# Fitting a nanobody to the UPF0102 protein AVO41_02975

A tryptophan at the very end of the chain is the landmark of the binding site on this target, the UPF0102 protein AVO41_02975 from Piscirickettsiaceae. The binder is a nanobody. All structures, and every verdict on whether binding strengthens, weakens or holds, are computed rather than measured.

Target sequence: MGWFSQRTGQHKERQAARWLKQQGVHIITRNYRCKGGEIDLIGQTQDKILVFFEVKHRQTSDQGHPAEALTPQKQQRLLHAAQRFVQQHPKYQCDPMRFDLLTFLGEQTTPDWWPAAFGGW

Starting nanobody: EVQLLESGGGLVQPGGSLRLSCAASGRTFGISAMAWFRQAPGKERELVSEINILGIKNYADSVKGRFTISRDNSKNTLYLQMNSLKPEDTAVYYCNAEKFRLFGPDSYWGQGTLVTVSS

Modelled complex:
Amino acid sequence: MGWFSQRTGQHKERQAARWLKQQGVHIITRNYRCKGGEIDLIGQTQDKILVFFEVKHRQTSDQGHPAEALTPQKQQRLLHAAQRFVQQHPKYQCDPMRFDLLTFLGEQTTPDWWPAAFGGW
Amino acid sequence: EVQLLESGGGLVQPGGSLRLSCAASGRTFGISAMAWFRQAPGKERELVSEINILGIKNYADSVKGRFTISRDNSKNTLYLQMNSLKPEDTAVYYCNAEKFRLFGPDSYWGQGTLVTVSS
């Protein structure tokens, strides 16, 4: 099931990017990778908030808050990648920033958007 | 709601040091930036230092090289290490926390702690 879940996740990342554009988010990059981490999507809201998105596909809705499935190790990798991105793109360093989660349930094509879902205080 | 409690203020001689603490409690999930502000008598409140969710730090020019902001996520505590204090640093120091949400930011303030720098 790993490669099927992986392919479904890749489709959902593309769906997420398209949906975010419809919400007015400017997509800066997709599948950002660096040593020690990666981020599914990076975008900026119309209010100039820099947002680091994690996209998750879920088969059922019975798992509690979706951010609880992000391990501390995964959150550290996301944080590291976000830090590297801002180092490489210093024009964003003074913008407000947050980590958001987008979740797709089953075969849904519209994600649930969980702002500031992880990585905060 | 978020509750912020500052401590560590006091009277110190010029050239001395103090360490301010700000303990955050309550519904702290989703805080994405924290800061120290200060207000001297008869003046406007001014930003001293800030730290964001990535750990990027900014300082007012008047305190660069003397003050250091830091945080300890395991204790939900923000710190301001103040070295080489000057009489001009005399002020009430306030802790600030912000959550950046889709429908506008929520901003939270402590009650402040007094720092007096004099002989």

Numbering runs sequentially along each chain and follows no antibody scheme. At the start, binder I31, M34, R71 and N76 surround target W121. In CDR2, binder I53 and L54 lie against target M97 and F99, while in CDR3, binder F100 meets target P96. Each mutant is compared with the reference, the best design up to that point.

## 1. What does N52S+L102I do in CDR2 and CDR3?

Predicted affinity is lower, so the starting design remains the reference. Binder N52 grazes target Q93 and M97, whereas serine finds no lasting partner. Binder L102 rests on target W113 and P115, but isoleucine keeps only P115. New contacts appear elsewhere, yet the backbone hydrogen bond between binder I31 and target W121 disappears. Either mutation could be responsible.

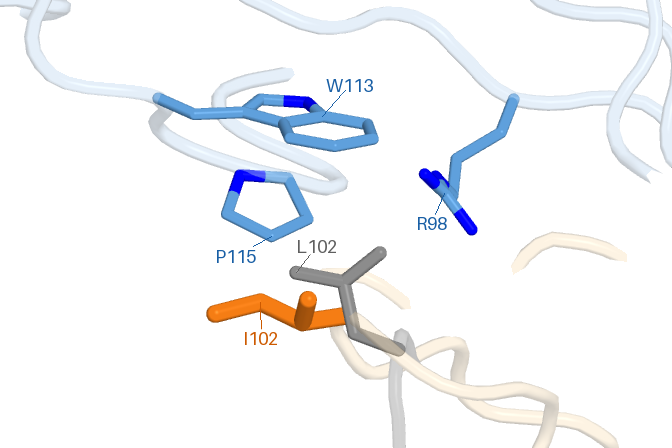
Binder L102I near target R98, W113 and P115, with the old side chain gray, the new one orange and target residues blue. In every panel, a dashed line is a polar contact in that particular model; the description keeps to bonds found in a majority of the models.

## 2. How does N52R+L54F fare in CDR2?

The mutant has much lower predicted affinity and cannot be placed reliably on the target. In the reference, binder L54 nestles among target F52, A82, Q83, V86, M97 and F99. A rigid phenyl ring may not fit this largely hydrophobic pocket, though the long, charged arginine could also interfere.

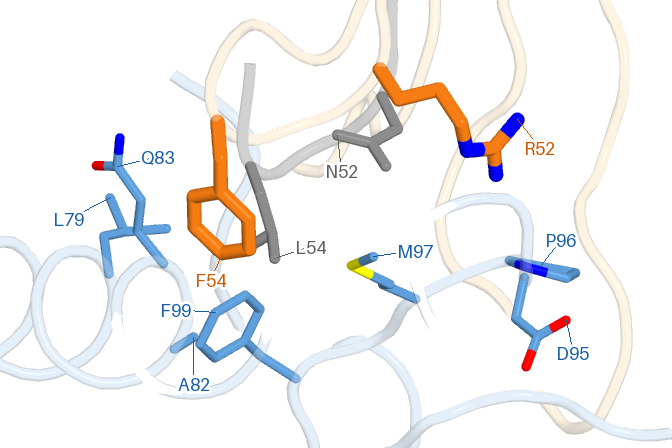
Binder N52R+L54F with target residues including A82, Q83, M97 and F99.

## 3. What follows from G30S+S32R+I56V?

Predicted affinity falls sharply, and no dependable binding arrangement emerges. In the reference's CDR1, G30 and S32 brush target A116 and M97 respectively, while I56 in CDR2 leans on target Q93. Larger CDR1 side chains may crowd the interface, but their effect cannot be separated from that of shortening I56.

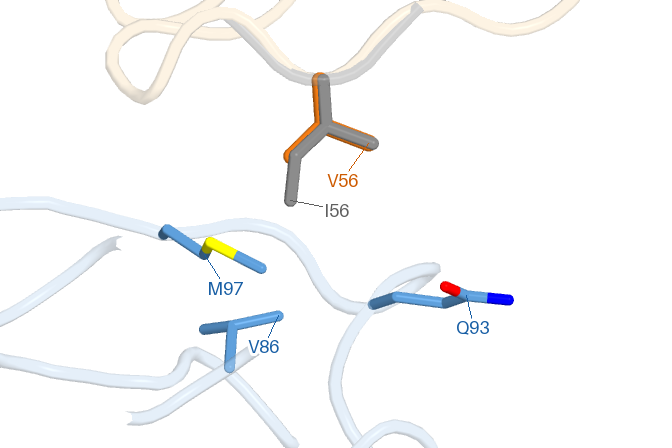
Binder I56V laid onto the earlier design's pose, near target V86, Q93 and M97.

## 4. What happens with G30L+I31S+L54I in CDR1 and CDR2?

Predicted affinity is far lower, with the nanobody's placement uncertain. Binder I31 ordinarily lies against target W121, and serine offers that ring much less nonpolar surface. L54I moves a branch closer to the backbone within the pocket, and G30L removes a flexible glycine. Any of these could disturb the fit.

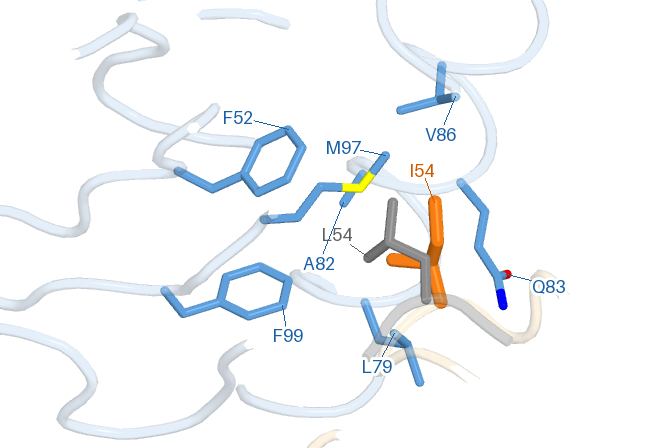
Binder L54I among target F52, L79, A82, Q83, V86, M97 and F99.

## 5. What does I53Y do on its own?

This CDR2 mutation makes predicted affinity much lower. Binder I53 sits against target M97, F99, G119 and G120, whereas the tyrosine mutant yields no trustworthy complex. The space between the target's strand and its glycine-containing loop probably suits a compact aliphatic group better than a large ring with a hydroxyl.

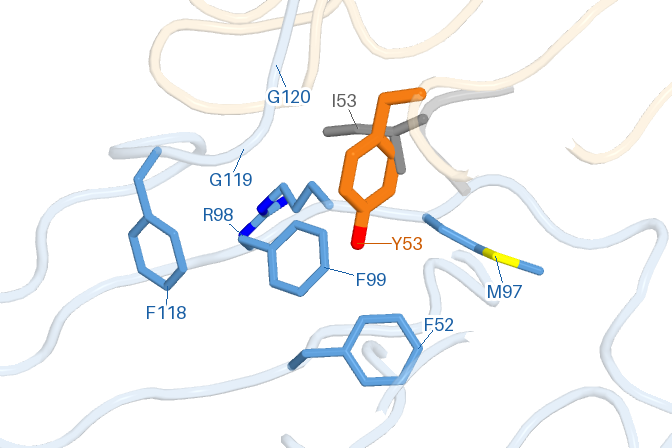
Binder I53Y laid onto the earlier design's pose, with target residues including M97, F99, G119 and G120.

## 6. How does M34L+F100V+R101G compare?

Predicted affinity is higher, and all three mutations enter the reference. In CDR3, binder V100 keeps the phenylalanine's contact with target P96, adds target I49 and forms a backbone hydrogen bond to target R98. Binder G101, like the arginine before it, only skims the target. In CDR1, L34 takes over methionine's contact with target W121, although W121 loses its hydrogen bond to binder I31 and its contact with binder N76.

Smaller side chains may let CDR3 settle closer to the target's strands, but no single mutation can take the credit.

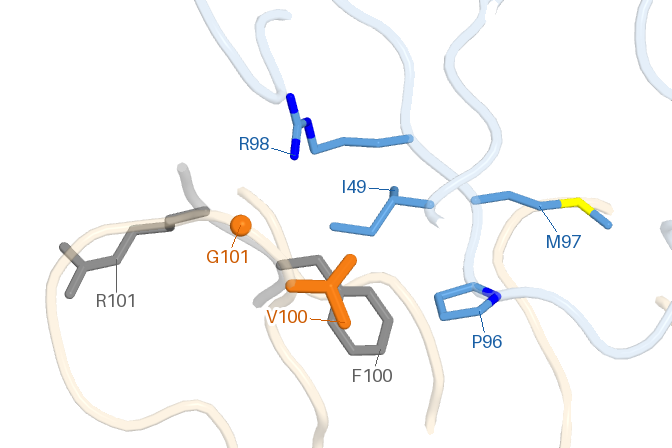
Binder F100V+R101G beside target I49, P96, M97 and R98.

## 7. What comes of L34I+I53A+I56L?

The result is a far lower predicted affinity. Binder position 34 still meets target W121. Alanine at binder position 53 keeps target M97 but loses F99, and binder L56 trades firm contact with target Q93 for a glancing one with Q83. Thinner hydrophobic packing by CDR2 is a plausible cause.

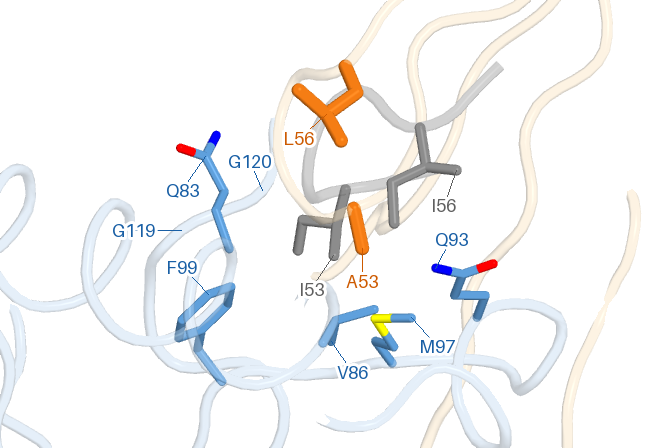
Binder I53A+I56L with target residues including Q83, Q93, M97 and F99.

## 8. What is the effect of N58K in CDR2?

Predicted affinity is essentially unchanged, and the reference keeps N58. The asparagine has no persistent target contact, and the longer lysine only just reaches target C94. This position seems too peripheral for the added charge to matter.

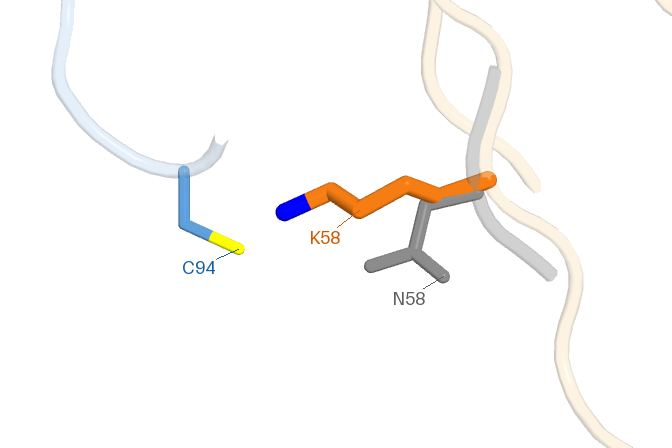
Binder N58K near target C94.

## 9. Where does G30N+I53L lead?

It leads to much lower predicted affinity, with no well-defined complex. In the reference, binder G30 lightly touches target A116, and binder I53 presses on target M97 and F99. Leucine matches isoleucine in size and is similarly hydrophobic, so branching may matter here. The loss of glycine in CDR1 is an equally possible cause.

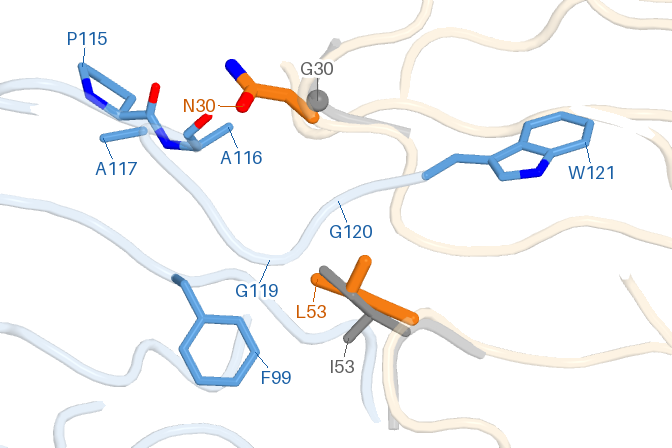
Binder G30N+I53L laid onto the earlier design's pose, with target residues including F99, A116 and W121.

## 10. How does I53N+V100W turn out?

Predicted affinity drops steeply, and the mutant's position on the target is unresolved. Asparagine puts a polar amide where binder I53 meets the nonpolar target M97 and F99. Tryptophan adds considerable bulk where binder V100 fits against target I49 and P96. Both are plausible mismatches.

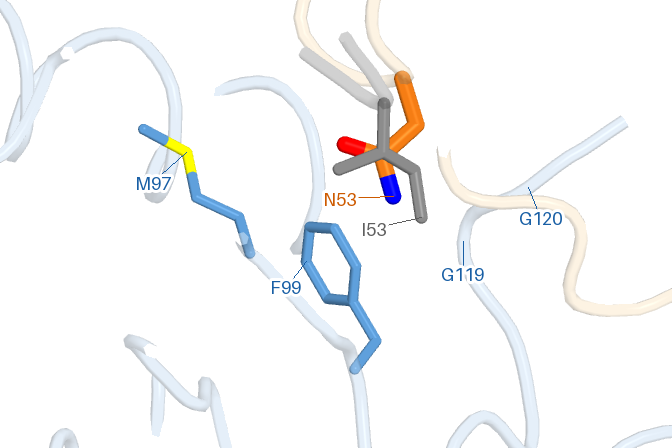
Binder I53N near target M97, F99, G119 and G120.

## 11. What does F29R do in CDR1?

With this mutation predicted affinity is higher, and R29 is carried forward. Binder F29 only grazes target A116 in the reference, while arginine lies firmly against it. Binder S32 also gains a hydrogen bond to the backbone of target M97, although binder V100 loses its bond to target R98. A long, flexible side chain may follow this target loop better than a rigid ring does.

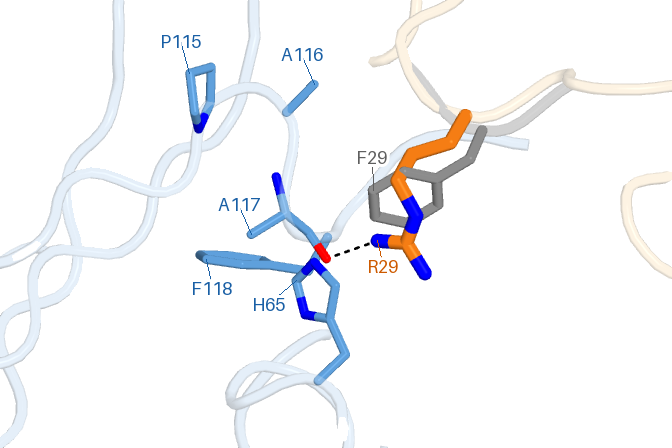
Binder F29R with target H65, P115, A116, A117 and F118.

## 12. What happens when S32D+I53T+G104A changes all three CDRs?

Predicted affinity ends up far lower. Binder D32 preserves the hydrogen bond to target M97 and adds contact with P96, while binder position 104 stays marginal. Binder T53, however, makes only faint contacts where isoleucine sits snugly against target M97, R98, F99 and W121, and neighboring L54 loses target F52. The contacts point toward I53T, without isolating it.

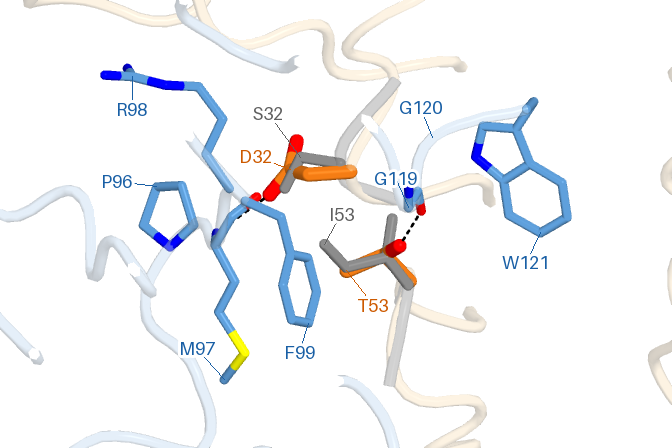
Binder S32D+I53T with target residues including P96, M97, F99 and W121.

## 13. How does N52T+I56M fare in CDR2?

This pair lowers predicted affinity. Binder position 52 swaps slight contacts with target Q93 and M97 for a slight one with W121. Binder M56 keeps target V86 but exchanges Q93 for M97, and binder I53 gains target G119 and G120. These shifts do not readily explain the decline.

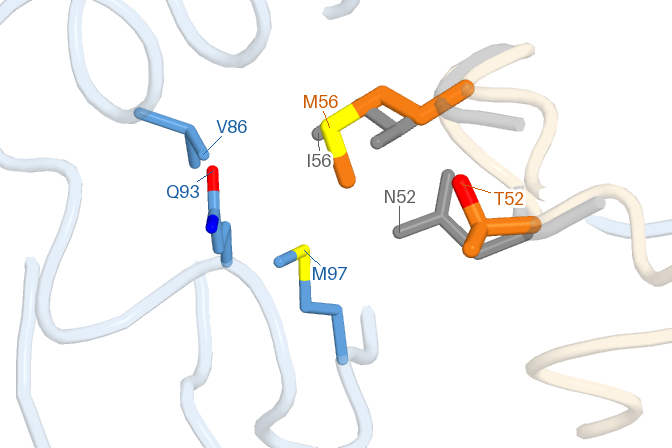
Binder N52T+I56M near target V86, Q93 and M97.

## 14. What does S32N do alone in CDR1?

Predicted affinity holds about level, so S32 stays. Both side chains hydrogen-bond to the backbone of target M97, and asparagine also contacts target P96, amid small gains and losses elsewhere. Tolerance of a residue shaped like aspartate adds to the suspicion of I53T in mutant 12, though aspartate's charge is not tested alone.

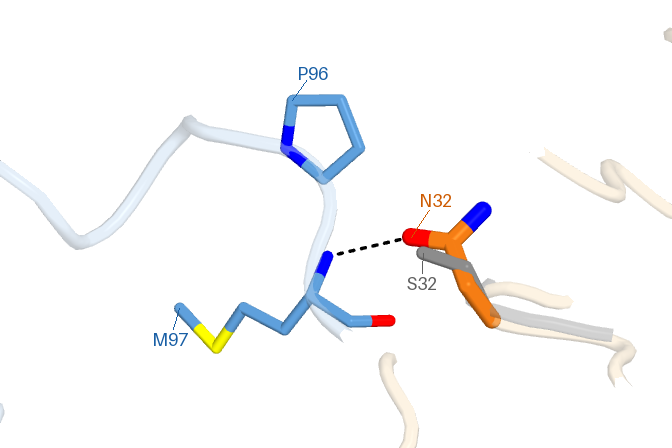
Binder S32N beside target P96 and M97.

## 15. What results from R29S+L34M+G101R?

Predicted affinity is lower than that of the reference. The restored starting residues keep the existing contacts, binder M34 with target W121 and the backbone of binder R101 with target R98. Binder S29, however, loses target A116, and the bond from binder S32 to target M97 goes too. This mirrors mutant 11 and suggests that serine is too short, although the other mutations may contribute.

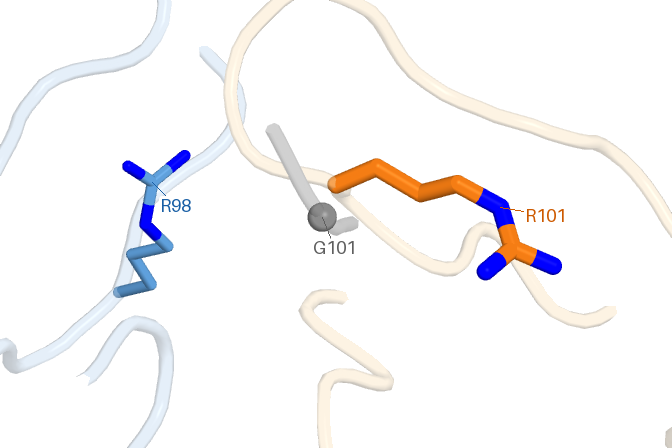
Binder G101R beside target R98.

## 16. How does E98R+P105K in CDR3 compare?

Predicted affinity rises, and both mutations join the reference. Binder P105 has no stable contact, whereas lysine lies along target D47, I49 and P96 and hydrogen-bonds to the D47 backbone. Binder L102 gains a backbone hydrogen bond to target R98, and binder F103 meets target W113.

Lysine's hydrocarbon stem and charged tip seem suited to a nonpolar patch beside an acidic loop residue. Binder position 98 makes no steady contact before or after, but it could help by reshaping CDR3, so the gain belongs to the pair.

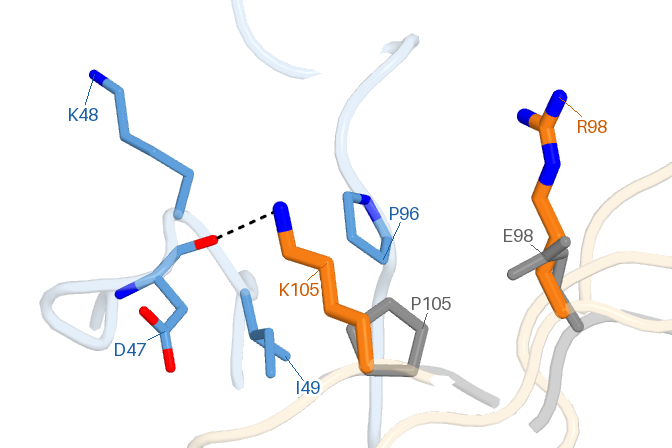
Binder E98R+P105K with target D47, K48, I49 and P96.

## 17. What does I53Q do in CDR2?

Predicted affinity is much lower, and I53 stays. Glutamine hydrogen-bonds to the backbone of target M97 and touches F99 and G120, but gives up isoleucine's packing against target M97 and R98. Binder S32 and L102 lose their hydrogen bonds to the target, and binder F103 leaves target W113. The new polar bond apparently cannot make up for the disturbed fit.

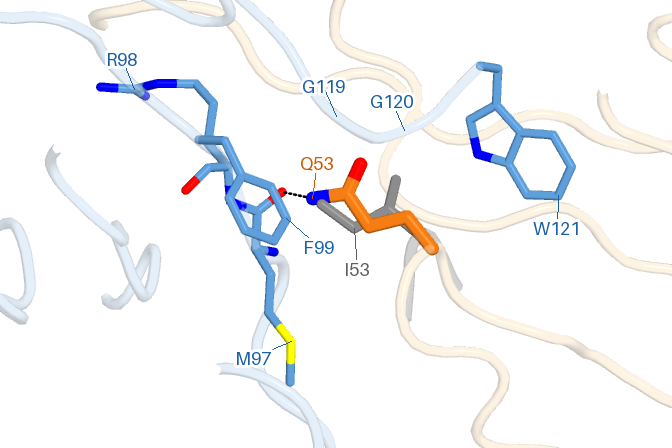
Binder I53Q among target M97, R98, F99, G119, G120 and W121.

## The best design and what the target wants

Mutant 16 is the best overall. It carries F29R+M34L+E98R+F100V+R101G+P105K, its predicted affinity is far higher than that of the start, and its interface is modelled with confidence.

Final nanobody: EVQLLESGGGLVQPGGSLRLSCAASGRTRGISALAWFRQAPGKERELVSEINILGIKNYADSVKGRFTISRDNSKNTLYLQMNSLKPEDTAVYYCNARKVGLFGKDSYWGQGTLVTVSS

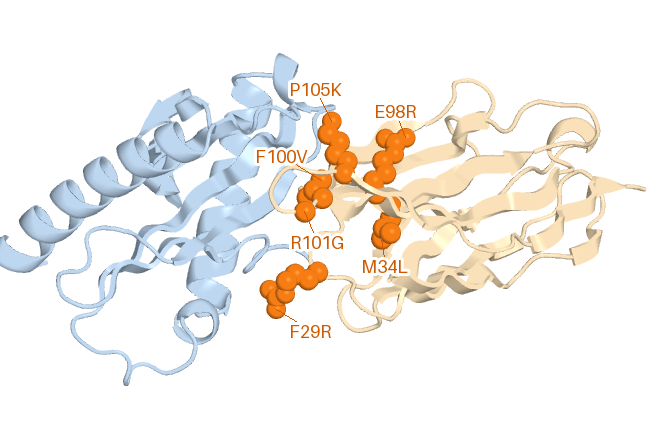
The whole final complex, with the target pale blue, the binder pale orange and side chains that differ from the start as orange spheres.

The predictions favor an aliphatic core in CDR2, with binder I53 on the target strand from M97 to F99, binder L54 between that strand and the helix bearing A82, Q83 and V86, and binder I56 against target V86.

In CDR1, they favor hydrophobic I31 and L34, which join framework R71 around target W121. A long arginine at binder position 29 reaches target A116 and bonds to its backbone, while a small polar residue at 32, serine or asparagine, bonds to the backbone of target M97.

In CDR3, the favored combination has compact V100 and G101, with the backbones of G101 and L102 bonding to target R98. Hydrophobic binder L102 and F103 cover target W113, and binder K105 spans target D47, I49 and P96.

Above all, the predictions argue against replacing binder I53. Bulky tyrosine and polar glutamine each greatly lower predicted affinity alone, and every combination that alters this position does likewise. Changes at binder G30, N52, L54 and I56 also call for caution, though that evidence comes only from mutants with several mutations.